Redesigning a nanobody against an ABM domain-containing protein

The target is an ABM domain-containing protein from the SAR202 cluster.

Target sequence: MAHVLVKFSVESYAKWRPMFNANESFRAQAGCQSAQVFRDGNNPFEILVLFEWDELENARKFSTSPELKAAMEESGVKGEAQFNFLHEV

Starting binder, a nanobody numbered sequentially: QVQLQESGGGLVQAGGSLRLSCAASGTIYSINTMGWYRQAPGKEREFVATITDDGSTNYADSVKGRFTISRDNAKNTVYLQMNSLKPEDTAVYYCAVNANIDSRTDRQRTYWGQGTQVTVSS

Predicted structure:
């Protein structure tokens, strides 16, 4: 089990969240096992998601996919997302 | 723990119909996405259809117009109505349910069924 922490800004949580939920099947097909969603405690437009993936390589491939890029743009993700590919210690 | 009970698979002649069902039970706070995937021998698992909790649907191009996904939120059950079946639809069909089992967290996990065989004869 591999973990990825992703941080990004959104135009609107209410716009972003339904589209994030609707894209779950694409993540699952790619090897994603779970997602835990956080909002920054001081900035409601900052989102963090802690994902569990079957393998880090699959997560890395998904992170650069055109499908993900299109989904982030459509859902109102602003700027670039920060990806942290993690090993448990 | 979430348990998935699939039913409705079987053998059917080309042009026929089948209706798959998958009921989710156990510790469930909420369900986001329910869906169907399939895997033919020697091939990778492929997406078939999904439905979100608000009723939005998405289908693979190969099944559009022939398959219809629906869900009954009161029963935590997803259905796949498969019409105009072709031999190419022959596969093991897997139910997938993305759910949160703990109201204290915003964590969604995908649960998979055991699969049900669909065989379409020519």
């Amino acid at each position: 089990m591999a973990h990825v922490l992703v941080k990004f800004s959104v135009e609107s949580y209410a716009k972003w969240r339904p589209m994030f939920n609707a894209n779950e099947s694409f993540r699952a097909q790619a090897g994603c096992q779970s997602a835990q969603v956080f909002r920054d405690g001081n900035n409601p437009f900052e989102i963090l998601v802690l994902f569990e993936w079957d393998e880090l390589e699959n997560a890395r491939k998904f992170s650069t996919s055109p499908e993900l890029k299109a989904a982030m743009e459509e859902s109102g993700v602003k700027g670039e997302a920060q990806f942290n590919f993690l090993h448990e210690v | 723990q979430v348990q998935l009970q699939e039913s409705g698979g079987g053998l059917v002649q080309a042009g026929g119909s089948l209706r798959l069902s998958c009921a989710a039970s156990g510790t469930i706070y909420s369900i986001n996405t329910m869906g169907w995937y399939r895997q033919a021998p020697g091939k990778e698992r492929e997406f078939v259809a999904t439905i979100t909790d608000d009723g939005s649907t998405n289908y693979a191009d190969s099944v559009k117009g022939r398959f219809t996904i629906s869900r009954d939120n009161a029963k935590n059950t997803v259905y796949l109505q498969m019409n105009s079946l072709k031999p190419e639809d022959t596969a093991v069909y897997y139910c997938a349910v993305n759910a949160n089992i703990d109201s204290r967290t915003d964590r969604q996990r995908t649960y998979w069924g055991q699969g049900t065989q669909v065989t379409v004869s020519s």

All structures and binding changes here are computed, not measured.

Q: The first step changes binder Asn58, a CDR2 residue grazing target Phe26, to Asp. Is this variant predicted to bind worse?

A: Yes, much worse, and it has no reliable pose. A negative charge may be unwelcome beside the aromatic ring.

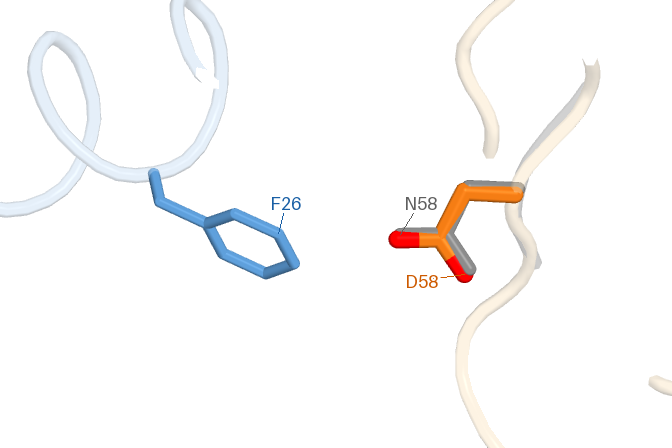
Asn58 to Asp near target Phe26, with the old side chain gray, the new one orange and the target blue. Dashes in these pictures mark polar contacts in a single prediction; the text counts only contacts that most of the models share.

Q: Binder Asn32, in CDR1, rests against target Asn21 and hydrogen bonds to its backbone. Is Asn32 to Asp predicted to raise affinity?

A: No, it sharply reduces predicted affinity, leaving the pose uncertain. Asp lacks the amide's hydrogen bond donor, which the target backbone may need.

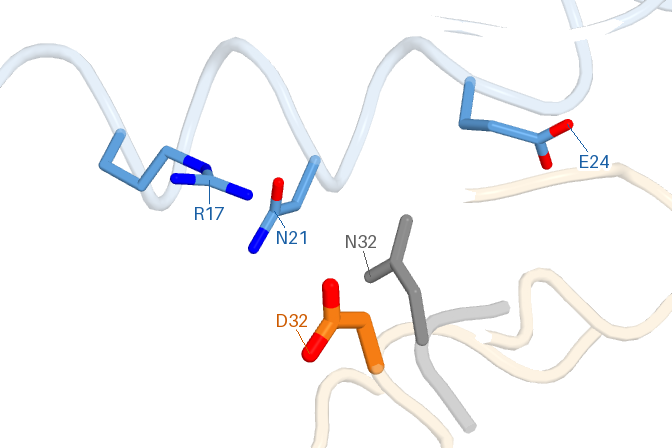
Asn32 to Asp, with target Arg17, Asn21 and Glu24.

Q: Say we engineer Asp53 to Ser in CDR2, plus Ala99 to Leu and Asn100 to Arg in CDR3, all binder positions without steady target contact. Predicted gain, loss, or no real change?

A: Loss. The new residues make no lasting contacts either, so the interface offers no explanation, and no single substitution can be blamed.

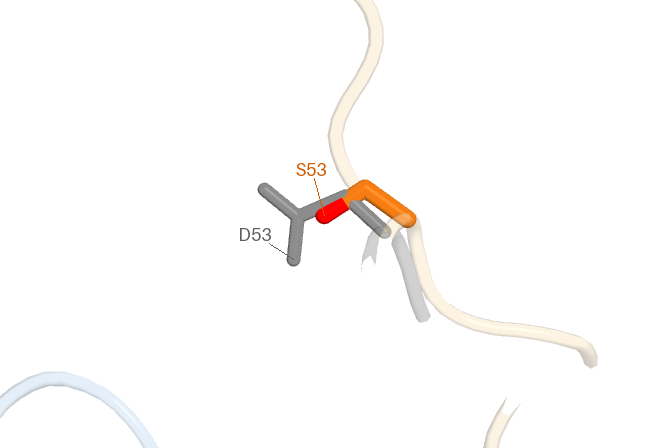
Asp53 to Ser, with no target residue close enough to draw.

Q: Does Ala99 to Leu alone, at that non-contacting binder position, make the modelled association less stable?

A: Yes, far less stable, with no dependable pose. Leu might disturb the shape of CDR3, though its milder showing in the trio suggests that context matters.

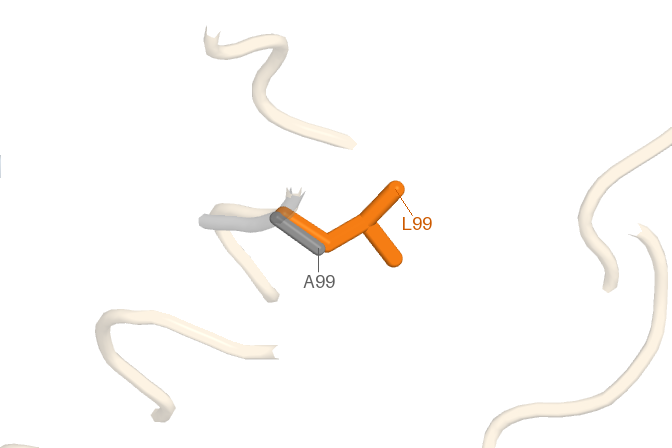
Ala99 to Leu, with no target residue nearby to draw.

Q: Binder Arg109, in CDR3, lies against target Ser34 and forms a salt bridge with Glu52. True or false: with Arg109 to His, predicted binding falls below the running best?

A: False; it is about the same, and Arg stays. His packs against target Gln33 and Ser34 and hydrogen bonds to the Gln33 backbone. That may offset losing both the salt bridge and binder Arg107's hydrogen bond to target Gln36.

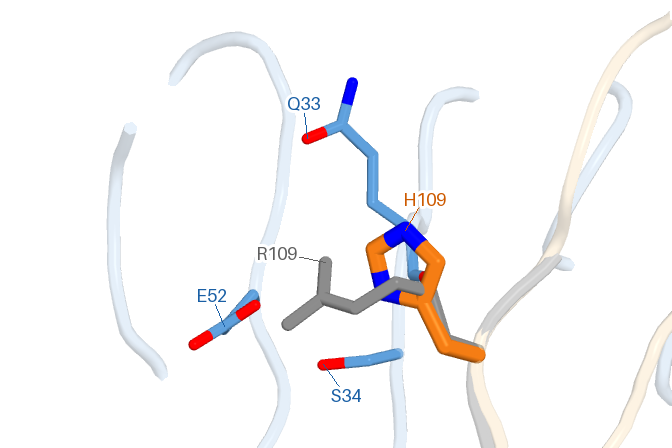
Arg109 to His, with target Gln33, Ser34 and Glu52.

Q: Binder Asn98, in CDR3, touches and hydrogen bonds to target Glu24. Is Asn98 to Thr a predicted help, hindrance, or neither?

A: A major hindrance, and no convincing pose emerges. The shorter, branched Thr probably cannot meet the carboxylate as the amide does.

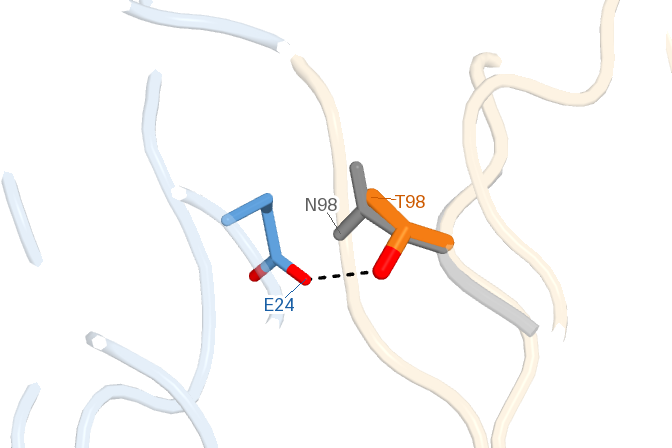
Asn98 to Thr, with target Glu24.

Q: Is Asn32 to His, replacing the binder amide that bonds to target Asn21's backbone, expected to bind worse?

A: Yes, far worse, without a trustworthy pose. His can donate a hydrogen bond, so this result and the one for Asp suggest that the site needs Asn's shape as well as its chemistry.

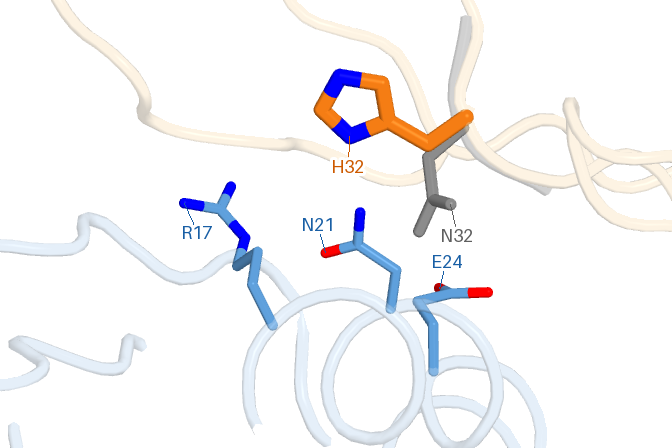
Asn32 to His, laid onto the earlier design's pose, with target Arg17, Asn21 and Glu24.

Q: Binder Asp102, in CDR3, has no steady contact with the target. Is Asp102 to Ser predicted to raise affinity?

A: Yes, predicted affinity improves, and this becomes the running best. Ser makes no regular contact either, so any reason is indirect, perhaps loop shape or the removal of a negative charge.

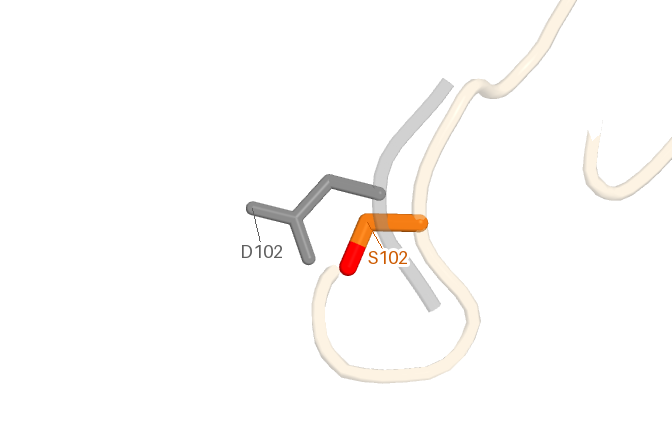
Asp102 to Ser, with no target residue within drawing range.

Q: Binder Gln108, in CDR3, now hydrogen bonds to target Asn21 and pairs backbone to backbone with Ala35. Say we engineer Gln108 to Tyr. Predicted gain, loss, or no real change?

A: Gain, and Tyr108 joins the running best. The Ala35 pairing remains while the Asn21 bond goes. No new contact explains the gain, although Tyr generally suits an extended, strand-like backbone.

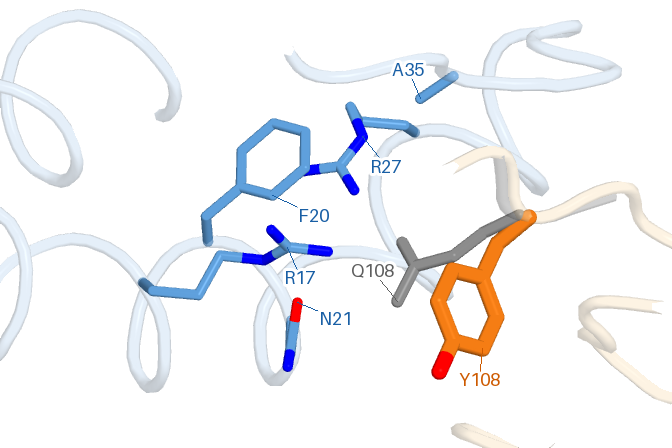
Gln108 to Tyr, with target Arg17, Phe20, Asn21, Arg27 and Ala35.

Q: In CDR3, binder Thr105 brushes target Gln36, Asp106 forms a salt bridge with target Arg17 and both touches and pairs backbones with Val37, and Tyr108 pairs with target Ala35. Do Thr105 to Gln, Asp106 to Val and Tyr108 to Gln together destabilize the modelled association?

A: Yes, severely, and the pose becomes unreliable. Losing the salt bridge is a plausible cause, but this step cannot separate the three substitutions.

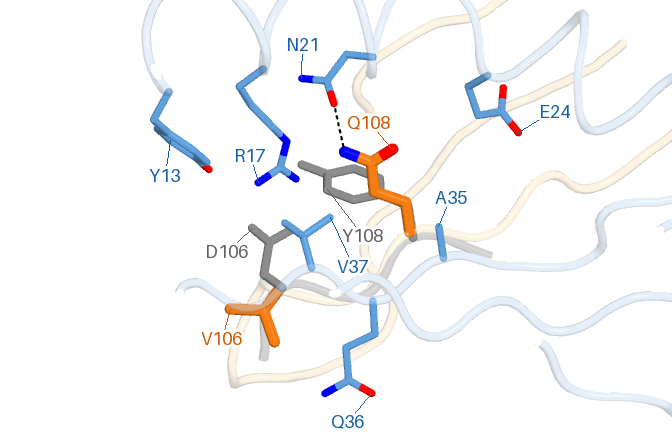
Asp106 to Val and Tyr108 to Gln, with target Tyr13, Arg17, Asn21, Glu24 and Ala35 through Val37.

Q: Binder Thr110, in CDR3, hydrogen bonds to target Glu24 and pairs backbones with Gln33. True or false: with Thr110 to Tyr, predicted binding falls below the running best?

A: True, far below. Tyr keeps the backbone pairing and presses against target Glu24 and Ala28, but neither it nor binder Asn98 now hydrogen bonds to Glu24. The ring probably crowds this polar cluster.

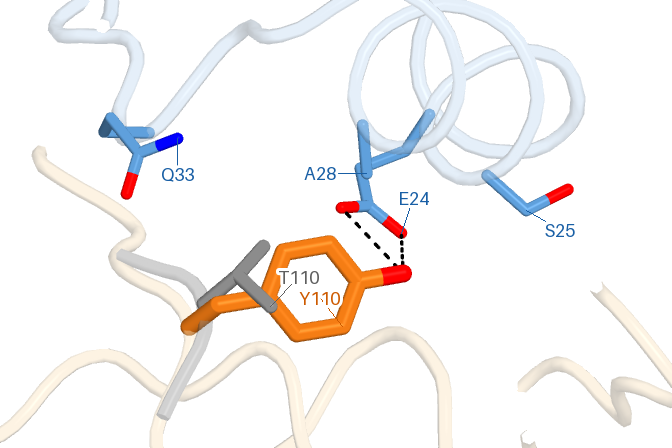
Thr110 to Tyr, with target Glu24, Ser25, Ala28 and Gln33.

Q: Binder Asn58 has no lasting target contact in the running best. What is the predicted verdict on Asn58 to Leu: help, hindrance, or neither?

A: Neither, really, so it is not kept. Leu settles against target Phe26, a natural hydrophobic partner. Binder Tyr37 gains a hydrogen bond to target Ser25's backbone and binder Thr52 meets target Ala22, while binder Phe47 leaves target Gln29. These shifts may roughly cancel.

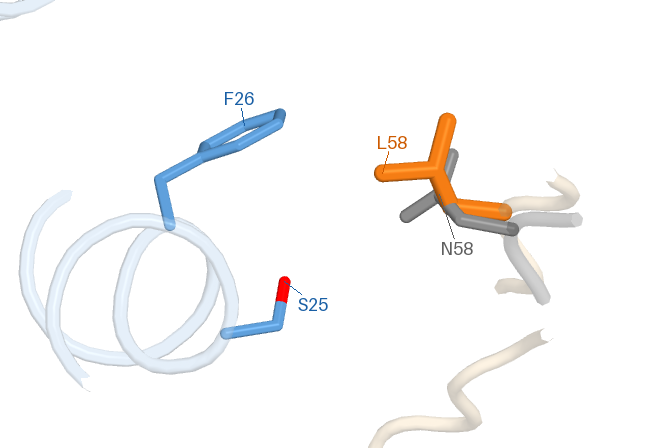
Asn58 to Leu, with target Ser25 and Phe26.

Q: Is Thr110 to Lys, at the binder position that bonds to target Glu24 and the Gln33 backbone, expected to bind worse?

A: Yes, much worse, even though Lys forms a salt bridge with Glu24, touches Ala28 and keeps the backbone pairing. Binder Asn32 and Thr33 lose their hydrogen bonds to target Asn21 and Glu24, and packing shifts around target Ser25 and Ala22. Like Tyr, Lys seems too large to leave neighboring bonds intact.

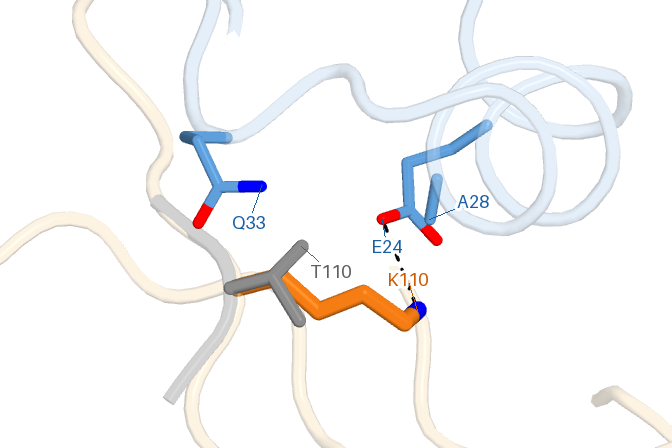
Thr110 to Lys, with target Glu24, Ala28 and Gln33.

Q: Binder Asp106 holds target Arg17 by a salt bridge and Val37 by packing and backbone pairing. Is Asp106 to Trp predicted to raise affinity?

A: No, predicted affinity drops steeply and no credible pose remains. Trp removes the charge and adds bulk, and either could dislodge this part of CDR3.

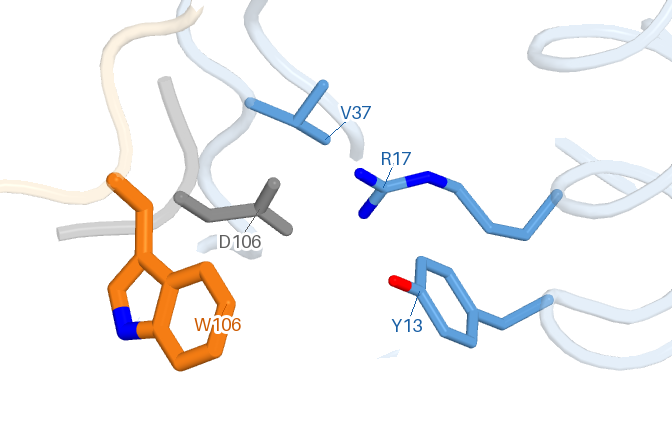
Asp106 to Trp, with target Tyr13, Arg17 and Val37.

Q: Binder Asn98 bonds to target Glu24, binder Tyr108 pairs with target Ala35, and binder Arg109 contacts target Ser34 and Glu52. Say we engineer Asn98 to Gln, Tyr108 to Glu and Arg109 to Tyr. Predicted gain, loss, or no real change?

A: A large loss, with the pose in doubt. Asn98's earlier sensitivity makes it a suspect, but any of the three could contribute.

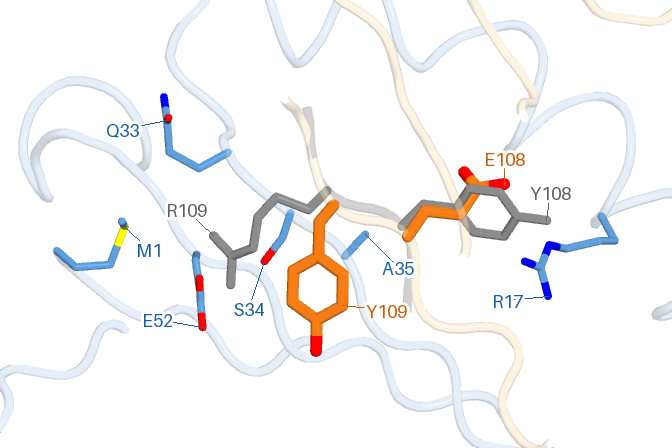
Arg109 to Tyr and Tyr108 to Glu, laid onto the earlier design's pose, with target Met1, Arg17, Gln33 through Ala35, and Glu52.

Q: Does Asn98 to Phe, replacing the binder amide bonded to target Glu24, make the modelled association less stable?

A: Yes, much less stable. Phe still lies against Glu24 but cannot hydrogen bond to it, and binder Phe47 loses touch with target Gln29. As with Thr, the likely problem is the missing, well-placed amide.

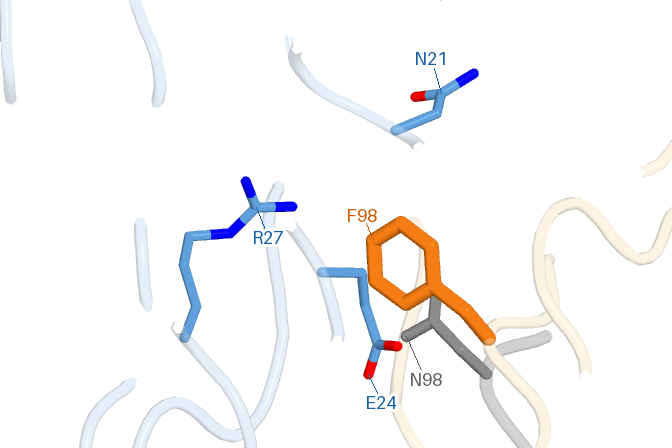
Asn98 to Phe, with target Asn21, Glu24 and Arg27.

Q: Binder Ser56 and Asn58 in CDR2 and Asn100 in CDR3 lack steady target contacts. True or false: with Ser56 to Ile, Asn58 to Leu and Asn100 to Arg, predicted binding falls below the running best?

A: False; it improves, and all three are carried forward. Leu58 meets target Phe26 and binder Thr105 now rests on target Gln36, while Ile56 and Arg100 make no steady contact. Leu58 alone changed little, so the gain seems to need one or both companions, for reasons the contacts do not reveal.

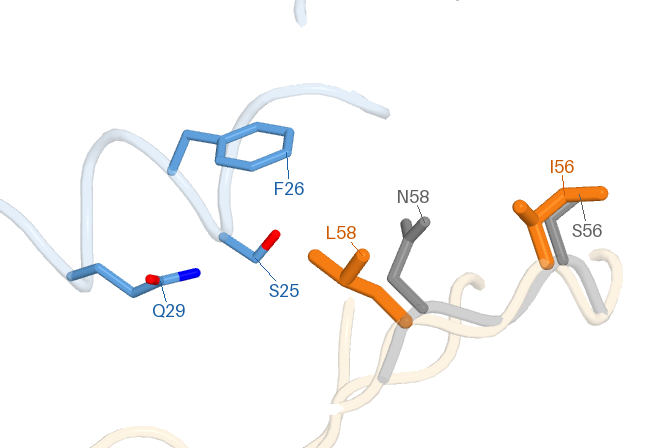
Asn58 to Leu and Ser56 to Ile, with target Ser25, Phe26 and Gln29.

Q: Binder Arg107, in CDR3, lies along target Gln36 and hydrogen bonds to it. Is Arg107 to Tyr a predicted help, hindrance, or neither?

A: A hindrance, so Arg stays. Tyr hydrogen bonds to target Ser34 and Glu52 and packs against Ser34 and Gln36, and binder Asp106 gains contact with target Val37. These additions apparently fail to make up for the lost Gln36 bond or the positive charge near Glu52.

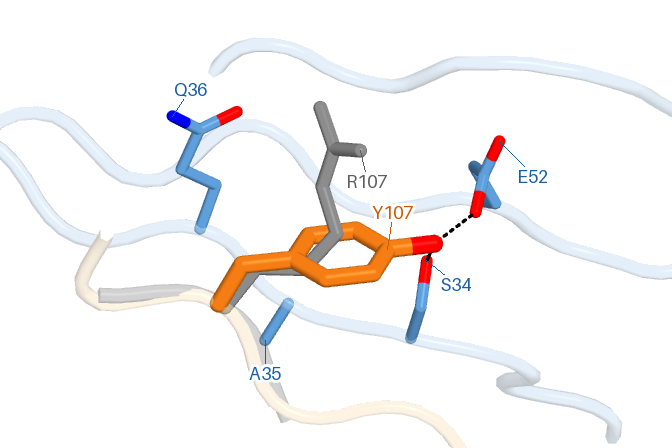
Arg107 to Tyr, with target Ser34, Ala35, Gln36 and Glu52.

The best design overall carries Ser56 to Ile, Asn58 to Leu, Asn100 to Arg, Asp102 to Ser and Gln108 to Tyr. It is predicted to bind far better than the starting nanobody, with a confidently modelled interface.

Final binder sequence: QVQLQESGGGLVQAGGSLRLSCAASGTIYSINTMGWYRQAPGKEREFVATITDDGITLYADSVKGRFTISRDNAKNTVYLQMNSLKPEDTAVYYCAVNARISSRTDRYRTYWGQGTQVTVSS

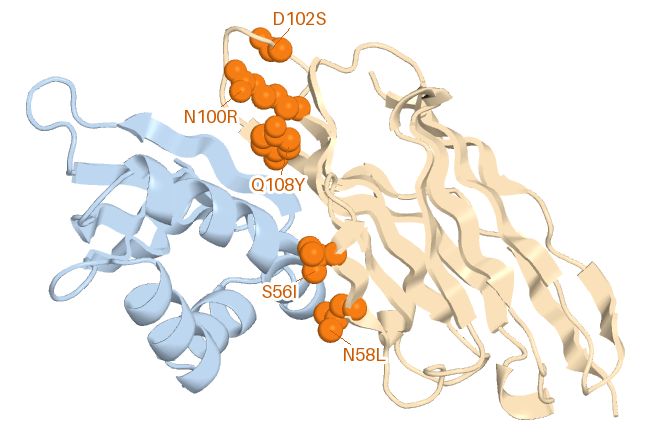
The final complex, with the target pale blue, the binder pale orange and the changed side chains as orange spheres.

Q: What does this target want from a binder?

A: The predictions favor a CDR3 that pairs with the target's strand, through backbone bonds from binder positions 106, 108 and 110 to target Val37, Ala35 and Gln33. Along it, they favor Asp106 facing target Arg17, Arg107 on target Gln36, and Tyr over Gln at 108. Binder position 109 accepts Arg or His.

On the target's helical surface, they favor compact hydrogen bonding side chains: binder Asn32 for the Asn21 backbone, and binder Thr33, Asn98 and Thr110 around Glu24. Binder Tyr37, Phe47 and Thr50 supply packing against target Gln29 and Ser25, and binder Leu58 suits target Phe26, though its gain appears only alongside Ile56 and Arg100. Away from the contacts, Ser is preferred to Asp at binder position 102.

The predictions argue against Asp at binder positions 32 and 58, Leu at 99, and bulkier residues at 32, 98, 106 and 110, even where they offer extra packing or a new salt bridge.